# Mutating a minibinder against an Eggerthella OB-fold protein

A tryptophan was the most distinctive residue of the target site, lying in a loop two positions from a phenylalanine. The target was an OB-fold protein from Eggerthella, possibly a single domain of it, and the binder was a 69-residue minibinder with three helices.

Target sequence: MVYHAWKYDDPSLSYNSYTVADLLNELEGNAMRAKDAHKNELVQLKGYIAGFDASGSYVTVGTSDRWSFDDVRCDIETDEQKAILSDHSVGDYICLQGKITMVGELLGYSMDIHRIL

Starting binder sequence: RKAFYAKSESMVKAAGGSEAGDQATKDWIKQSFINELKSMGLPGMIDFYASKIEYRADKIVNLFKEMHS

Nothing here was measured: the structures and the effects on binding are a prediction model's guesses, presumably reasonable ones.

The binder's third helix ran from the target's strands, around Tyr58 and Arg73, to the loop holding Trp67 and Phe69. Its second helix and N-terminus met another target loop, Gly104 to Leu107. Each mutant was made from the running best, initially the starting binder, and compared with it. All mutations were in the binder.

## p.Ser51Ile

Predicted affinity decreased with p.Ser51Ile. Ser51, in the third helix, had hydrogen-bonded to target Asp53 and Tyr58, whereas isoleucine only grazed them. This polar spot probably suited a small hydroxyl group better than a branched hydrocarbon. The mutation was dropped.

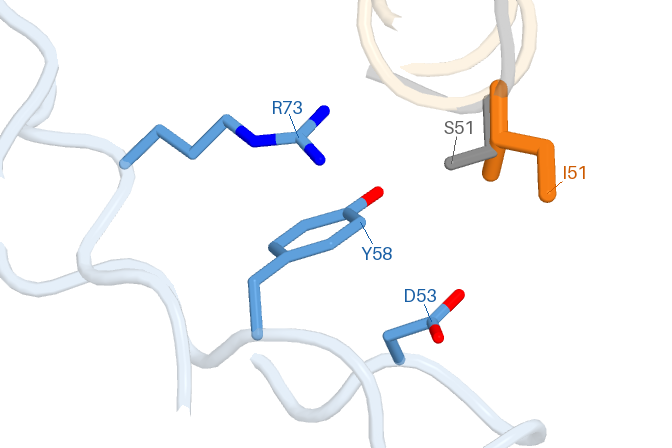
The p.Ser51Ile mutation beside target Asp53, Tyr58 and Arg73, with the old side chain gray, the new one orange and target residues blue. Each close-up shows one of several predicted models, with close polar atoms joined by dashes; the text counts only contacts that most of the models share.

## p.Tyr49Ala and p.Phe64Lys

Combining p.Tyr49Ala and p.Phe64Lys, both in the third helix, decreased predicted affinity sharply. Tyr49 had rested against target Arg73, Met102 and Ser110, hydrogen-bonding to the serine, and Phe64 had lain against target Phe69. The mutant could not be placed reliably on the target. Losing either ring might have been responsible, and neither mutation was kept.

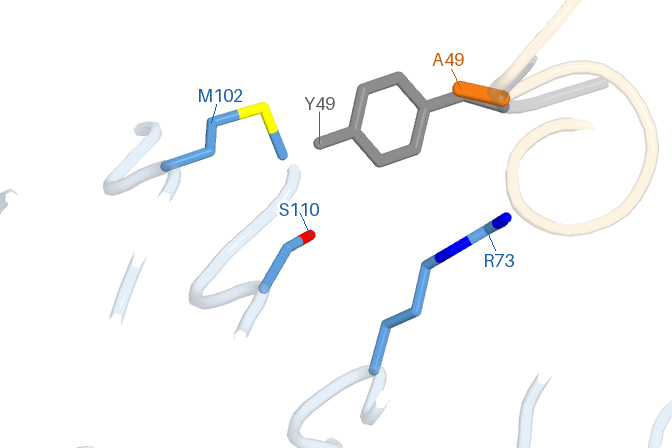
The p.Tyr49Ala site with target Arg73, Met102 and Ser110.

## p.Arg56Thr

With p.Arg56Thr, predicted affinity increased, and the mutant became the running best. Arg56, midway along the third helix, had formed a salt bridge with target Asp70 and hydrogen bonds to the backbone of target Phe69, Leu106 and Leu107. Threonine merely brushed Phe69. Elsewhere, binder Tyr5 gained a hydrogen bond to target Asp70 and binder Ile53 reached target Leu107, while binder Tyr55 and Lys59 each lost a hydrogen bond.

These contacts did not readily explain the gain. Possibly, confining a long, charged side chain between two target loops had cost more than its bonds repaid.

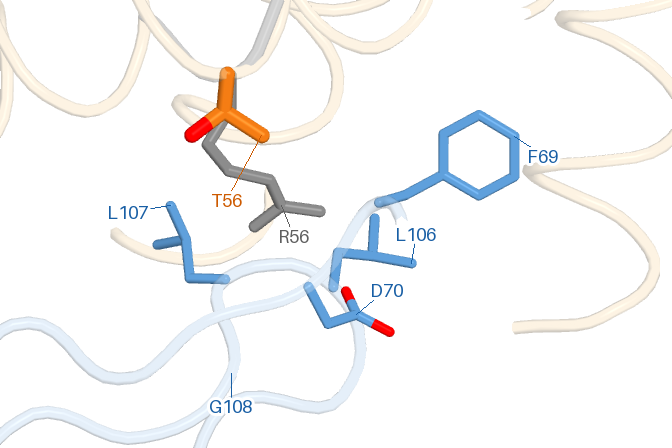
The p.Arg56Thr mutation near target Phe69, Asp70, Leu106 and Leu107.

## p.Arg1Leu and p.Tyr49Phe

The pair p.Arg1Leu and p.Tyr49Phe decreased predicted affinity and was discarded. At the N-terminus, Arg1 had made salt bridges with target Glu28 and Asp70. Leucine still touched this acidic patch but could not pair with its charges. Phe49 kept the tyrosine's packing against target Arg73 and Met102 without the hydrogen bond to target Ser110. Either loss of polar bonding could have mattered.

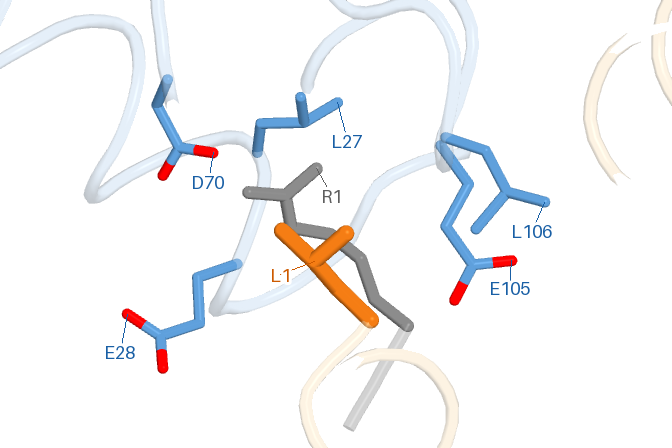
The p.Arg1Leu mutation among target Leu27, Glu28, Asp70, Glu105 and Leu106.

## p.Ser32Asp and p.Lys59Ser

A decrease in predicted affinity followed p.Ser32Asp and p.Lys59Ser, so both were left behind. In the second helix, Asp32 pressed against target Leu106, which serine had scarcely reached, placing a charge beside a hydrophobic side chain. In the third, Ser59 lost the lysine's salt bridge to target Asp71 and most of its contact with target Phe69. Both changes looked unfavorable, but their effects were not separated.

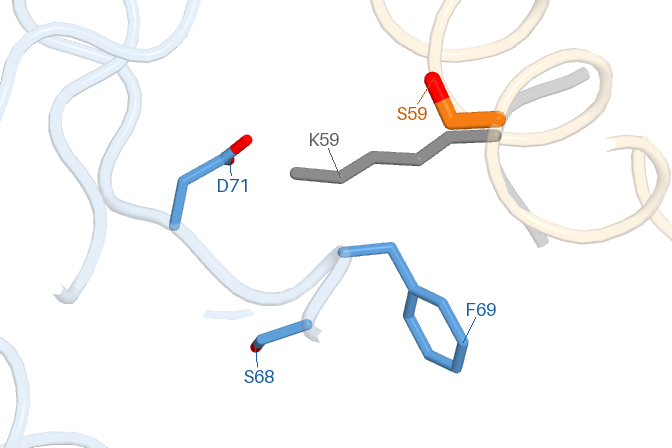
The p.Lys59Ser mutation beside target Ser68, Phe69 and Asp71.

## p.Thr56Pro and p.Phe64Val

Predicted affinity decreased steeply when p.Thr56Pro was combined with p.Phe64Val, and the pair was dropped. Thr56 had hardly met target Phe69, while Phe64 had packed against it. No dependable binding arrangement emerged for the mutant. Proline, lacking a backbone amide hydrogen, may have disrupted the third helix, and valine may have been too small to replace the ring.

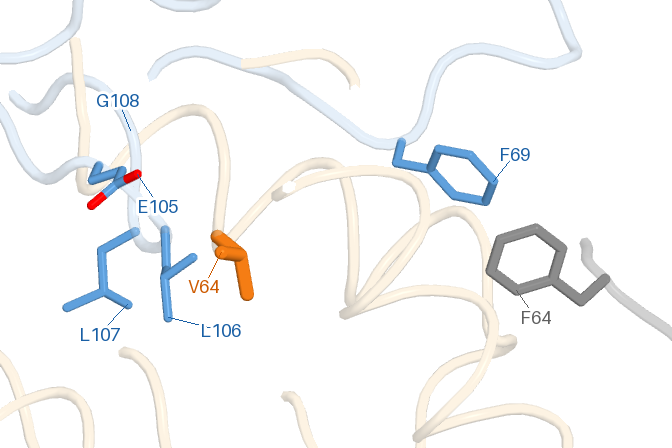
The p.Phe64Val mutation, laid onto the earlier design's pose, with target Phe69 and Glu105 to Gly108.

## p.Phe48Leu and p.Leu63Ala

The mutant carrying p.Phe48Leu and p.Leu63Ala showed decreased predicted affinity and was set aside. Early in the third helix, Leu48 kept a backbone hydrogen bond to target Arg73 but lost the phenylalanine's packing against it. Farther along, Ala63 still touched target Trp67 and Phe69, though a methyl group presumably covered less of those rings than leucine had. Binder Lys52 also exchanged its salt bridge with target Asp71 for a hydrogen bond to that residue's backbone.

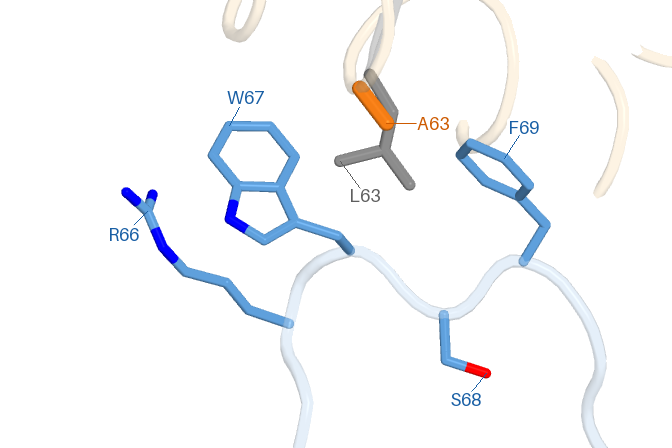
The p.Leu63Ala mutation against the target loop from Arg66 to Phe69.

## p.Phe33Arg and p.Met67Asp

Together, p.Phe33Arg and p.Met67Asp decreased predicted affinity, and neither was retained. Position 33, in the second helix, still contacted target Leu106 and Leu107, and position 67, near the C-terminus, still contacted target Trp67. The partners were the same, but both binder side chains were now charged. Shielding a charge from water against nonpolar groups is costly, which may explain the result.

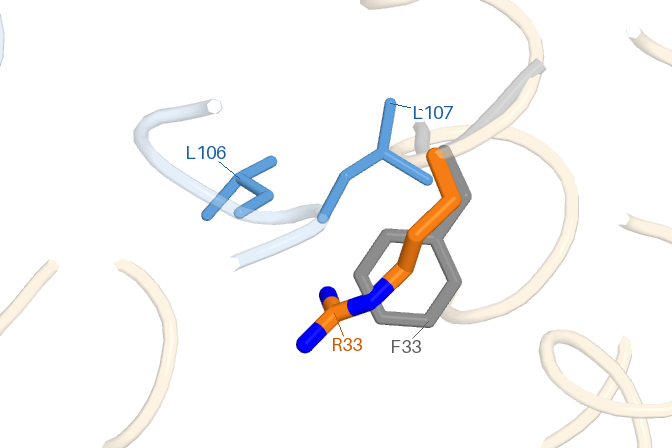
The p.Phe33Arg mutation facing target Leu106 and Leu107.

## p.Lys52Phe and p.Leu63Lys

Predicted affinity was about the same with p.Lys52Phe and p.Leu63Lys, so the running best stood. In the third helix, Phe52 preserved the lysine's contacts with target Tyr58, Thr60 and Arg73, and added packing on target Leu107 in place of a salt bridge to target Asp71. Lys63 lay along target Trp67 and Phe69, as leucine had, and also reached target Ser68. Gains and losses may have cancelled.

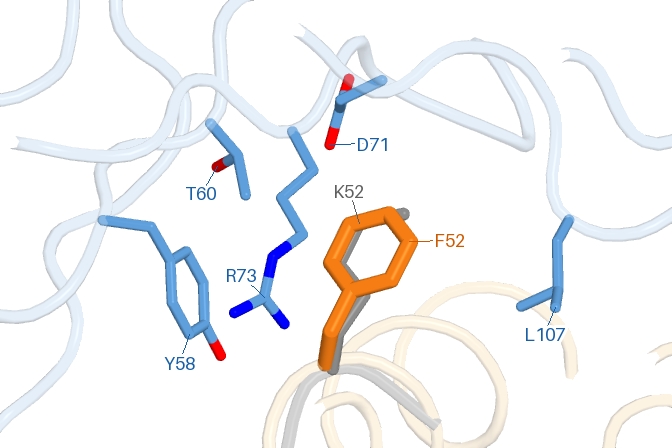
The p.Lys52Phe mutation amid target Tyr58, Thr60, Asp71, Arg73 and Leu107.

## p.Lys2His

The mutation p.Lys2His left predicted affinity essentially unchanged and was not adopted. Lys2, in the first helix, had touched target Glu28, whereas histidine found no lasting partner. That peripheral contact apparently contributed little.

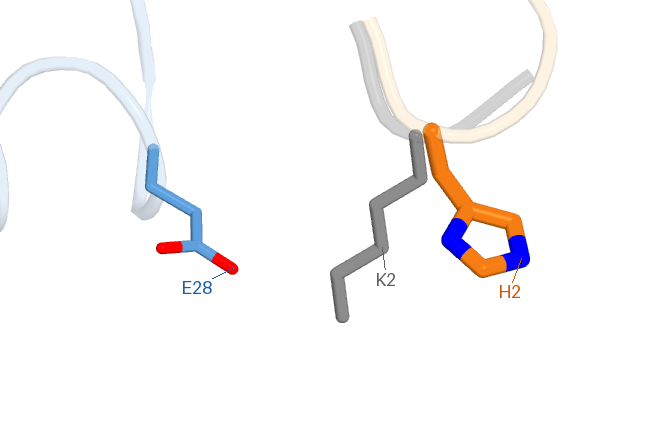
The p.Lys2His mutation near target Glu28.

## p.Phe33Leu and p.Lys52Tyr

Introducing p.Phe33Leu and p.Lys52Tyr increased predicted affinity, and both passed into the running best. Leu33 maintained hydrophobic contact with target Leu106 and Leu107. Tyr52 packed against target Tyr58, Thr60, Arg73 and Leu107, and replaced the lysine's salt bridge to target Asp71 with a hydrogen bond to its backbone. Binder Tyr55 also regained a hydrogen bond to target Asp71.

Tyrosine plausibly suited this partly polar hollow by offering both a ring and a hydroxyl, although Leu33 could equally have contributed.

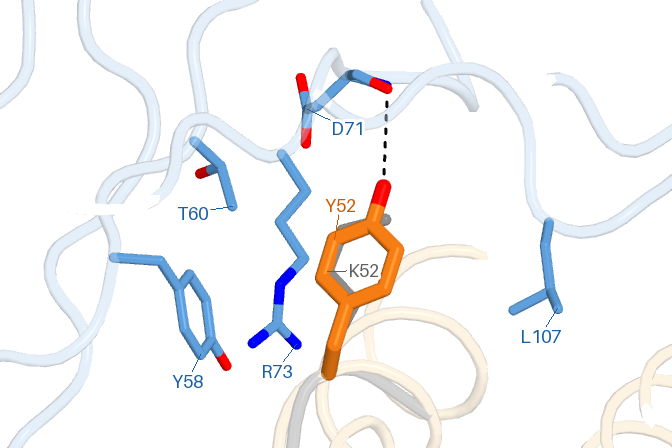
The p.Lys52Tyr mutation amid target Tyr58, Thr60, Asp71, Arg73 and Leu107.

## p.Ser32Val and p.Phe48Glu

An increase in predicted affinity came with p.Ser32Val and p.Phe48Glu, and this mutant took over as the running best. Val32, like serine, only skimmed target Leu106. Glu48 traded the phenylalanine's packing and backbone hydrogen bond to target Arg73 for a salt bridge, which may have outweighed repulsion from nearby target Asp75. Binder Glu36 also gained packing on target Leu107, and binder Tyr52 a hydrogen bond to that leucine's backbone.

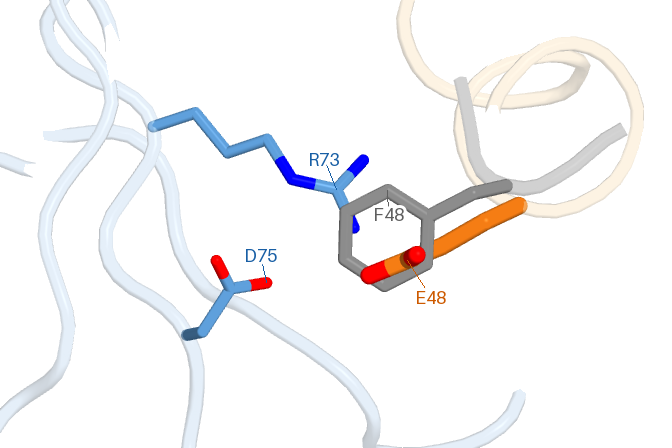
The p.Phe48Glu mutation beside target Arg73 and Asp75.

## p.Tyr52Phe and p.Leu63Lys

With p.Tyr52Phe and p.Leu63Lys, predicted affinity decreased, and the pair was not kept. Phe52 retained aromatic packing but lost the hydrogen bonds to the backbone of target Asp71 and Leu107. Lys63 gained hydrogen bonds to the backbone of target Arg66 and Ser68, while bringing a charge near target Trp67 and Phe69.

The same two residues had earlier matched a binder with Lys52 and Leu63. Falling short of Tyr52 and Leu63 was consistent with a useful tyrosine hydroxyl, though Lys63 clouded the comparison.

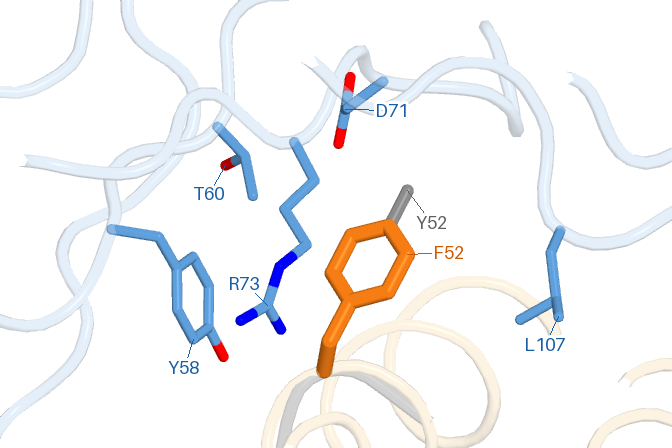
The p.Tyr52Phe mutation with target Tyr58, Thr60, Asp71, Arg73 and Leu107.

## p.Leu33Gln

On its own, p.Leu33Gln decreased predicted affinity, so Leu33 stayed. Leucine had contacted both target Leu106 and Leu107, but glutamine reached only Leu107. Binder Glu36 and Tyr52 each lost a contact with Leu107 as well. In line with the arginine mutant, this suggested that the target's leucine pair preferred a nonpolar partner.

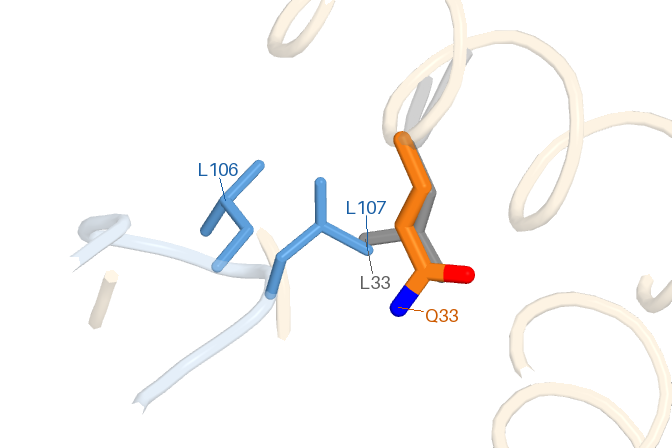
The p.Leu33Gln mutation facing target Leu106 and Leu107.

## p.Glu48Phe

Predicted affinity decreased on restoring the original residue with p.Glu48Phe, and Glu48 was retained. Phenylalanine recovered its packing and backbone hydrogen bond to target Arg73 but gave up the salt bridge. The recently gained contacts of binder Glu36 and Tyr52 with target Leu107 also disappeared. Because Val32 remained, this reversal isolated a benefit of glutamate at position 48, probably from charge pairing.

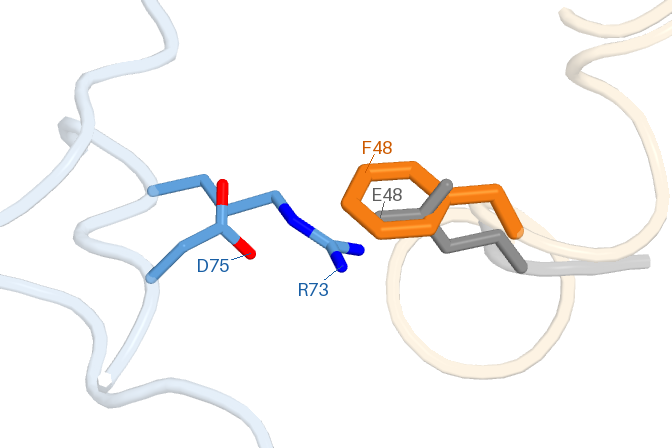
The p.Glu48Phe mutation beside target Arg73 and Asp75.

## p.Ser51Ala and p.Glu66Arg

A large decrease in predicted affinity accompanied p.Ser51Ala and p.Glu66Arg, and both were discarded. Ala51, like isoleucine before it, lost the hydrogen bonds to target Asp53 and Tyr58. Near the end of the third helix, binder Glu66 had formed a salt bridge with target Arg66. Its replacement still touched target Trp67 but set two positive charges close together. The helix probably lost an anchor toward each end, in unknown proportions.

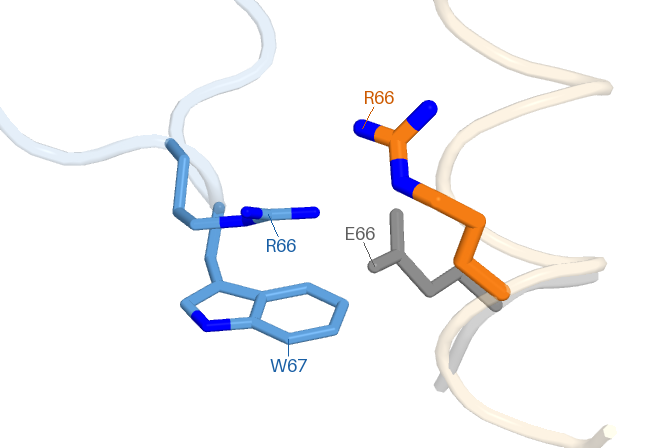
The p.Glu66Arg mutation next to target Arg66 and Trp67.

## p.Arg1Tyr and p.Glu36Gln

Pairing p.Arg1Tyr with p.Glu36Gln decreased predicted affinity, leaving the running best in place. Tyr1 offered target Asp70 a hydrogen bond instead of a salt bridge and lost one of the arginine's hydrogen bonds to target Glu105. In the second helix, Glu36 had bonded to the backbone of target Glu105, Leu106 and Leu107. Glutamine removed the like-charge pairing with Glu105 but kept only the latter two bonds. A carboxylate may have suited this backbone better, though the change at position 1 could also explain the decrease.

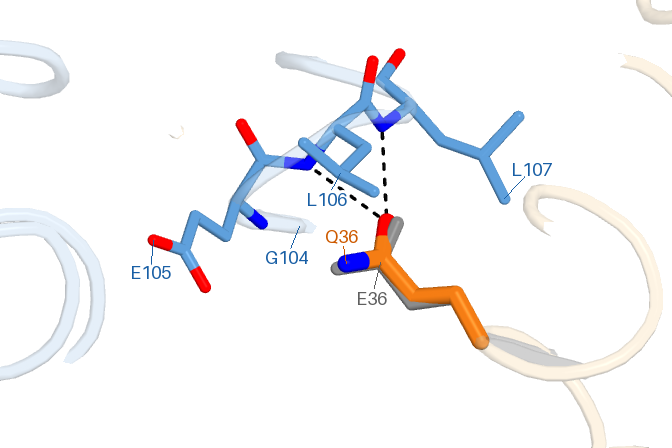
The p.Glu36Gln mutation against target Gly104, Glu105, Leu106 and Leu107.

## The overall best

The overall best carried p.Ser32Val, p.Phe33Leu, p.Phe48Glu, p.Lys52Tyr and p.Arg56Thr. Its predicted affinity had increased greatly over the starting binder's, and its interface was modelled with confidence.

Final binder sequence: RKAFYAKSESMVKAAGGSEAGDQATKDWIKQVLINELKSMGLPGMIDEYASYIEYTADKIVNLFKEMHS

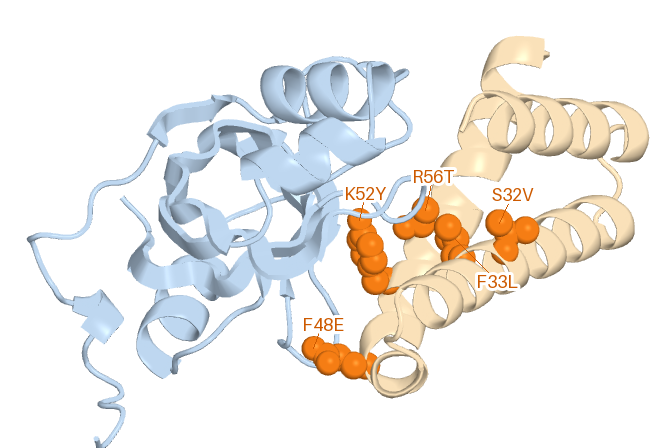
The whole final complex, with the target pale blue, the binder pale orange and side chains that differ from the start shown as orange spheres.

## What this target wanted from a binder

Along the target's strands, the predictions favored glutamate at binder position 48, opposite target Arg73, and serine at 51, bonding to target Asp53 and Tyr58. Both preferences had support from single mutations. Paired mutations pointed to tyrosines at binder positions 49 and 52, each combining packing with hydrogen bonding.

Around the target's loops, the predictions favored a nonpolar residue such as leucine at binder position 33, against target Leu106 and Leu107, and threonine over arginine at 56. Binder Leu63 and Met67 covered target Trp67 and Phe69, with Ile60 and Phe64 adding to the cover on Phe69. Binder Arg1, Lys59 and Glu66 met the opposite charges of target Asp70, Asp71 and Arg66, respectively, while binder Glu36 held the backbone of target Glu105 to Leu107. These roles rested on modelled contacts and, at most, paired mutations.

The predictions argued against removing the hydroxyl at binder position 51 or making 33 polar. With less certainty about individual causes, they also disfavored losing the rings at 49 and 64, putting proline in the third helix, setting aspartate against the target's hydrophobic residues, and facing target Arg66 with another positive charge.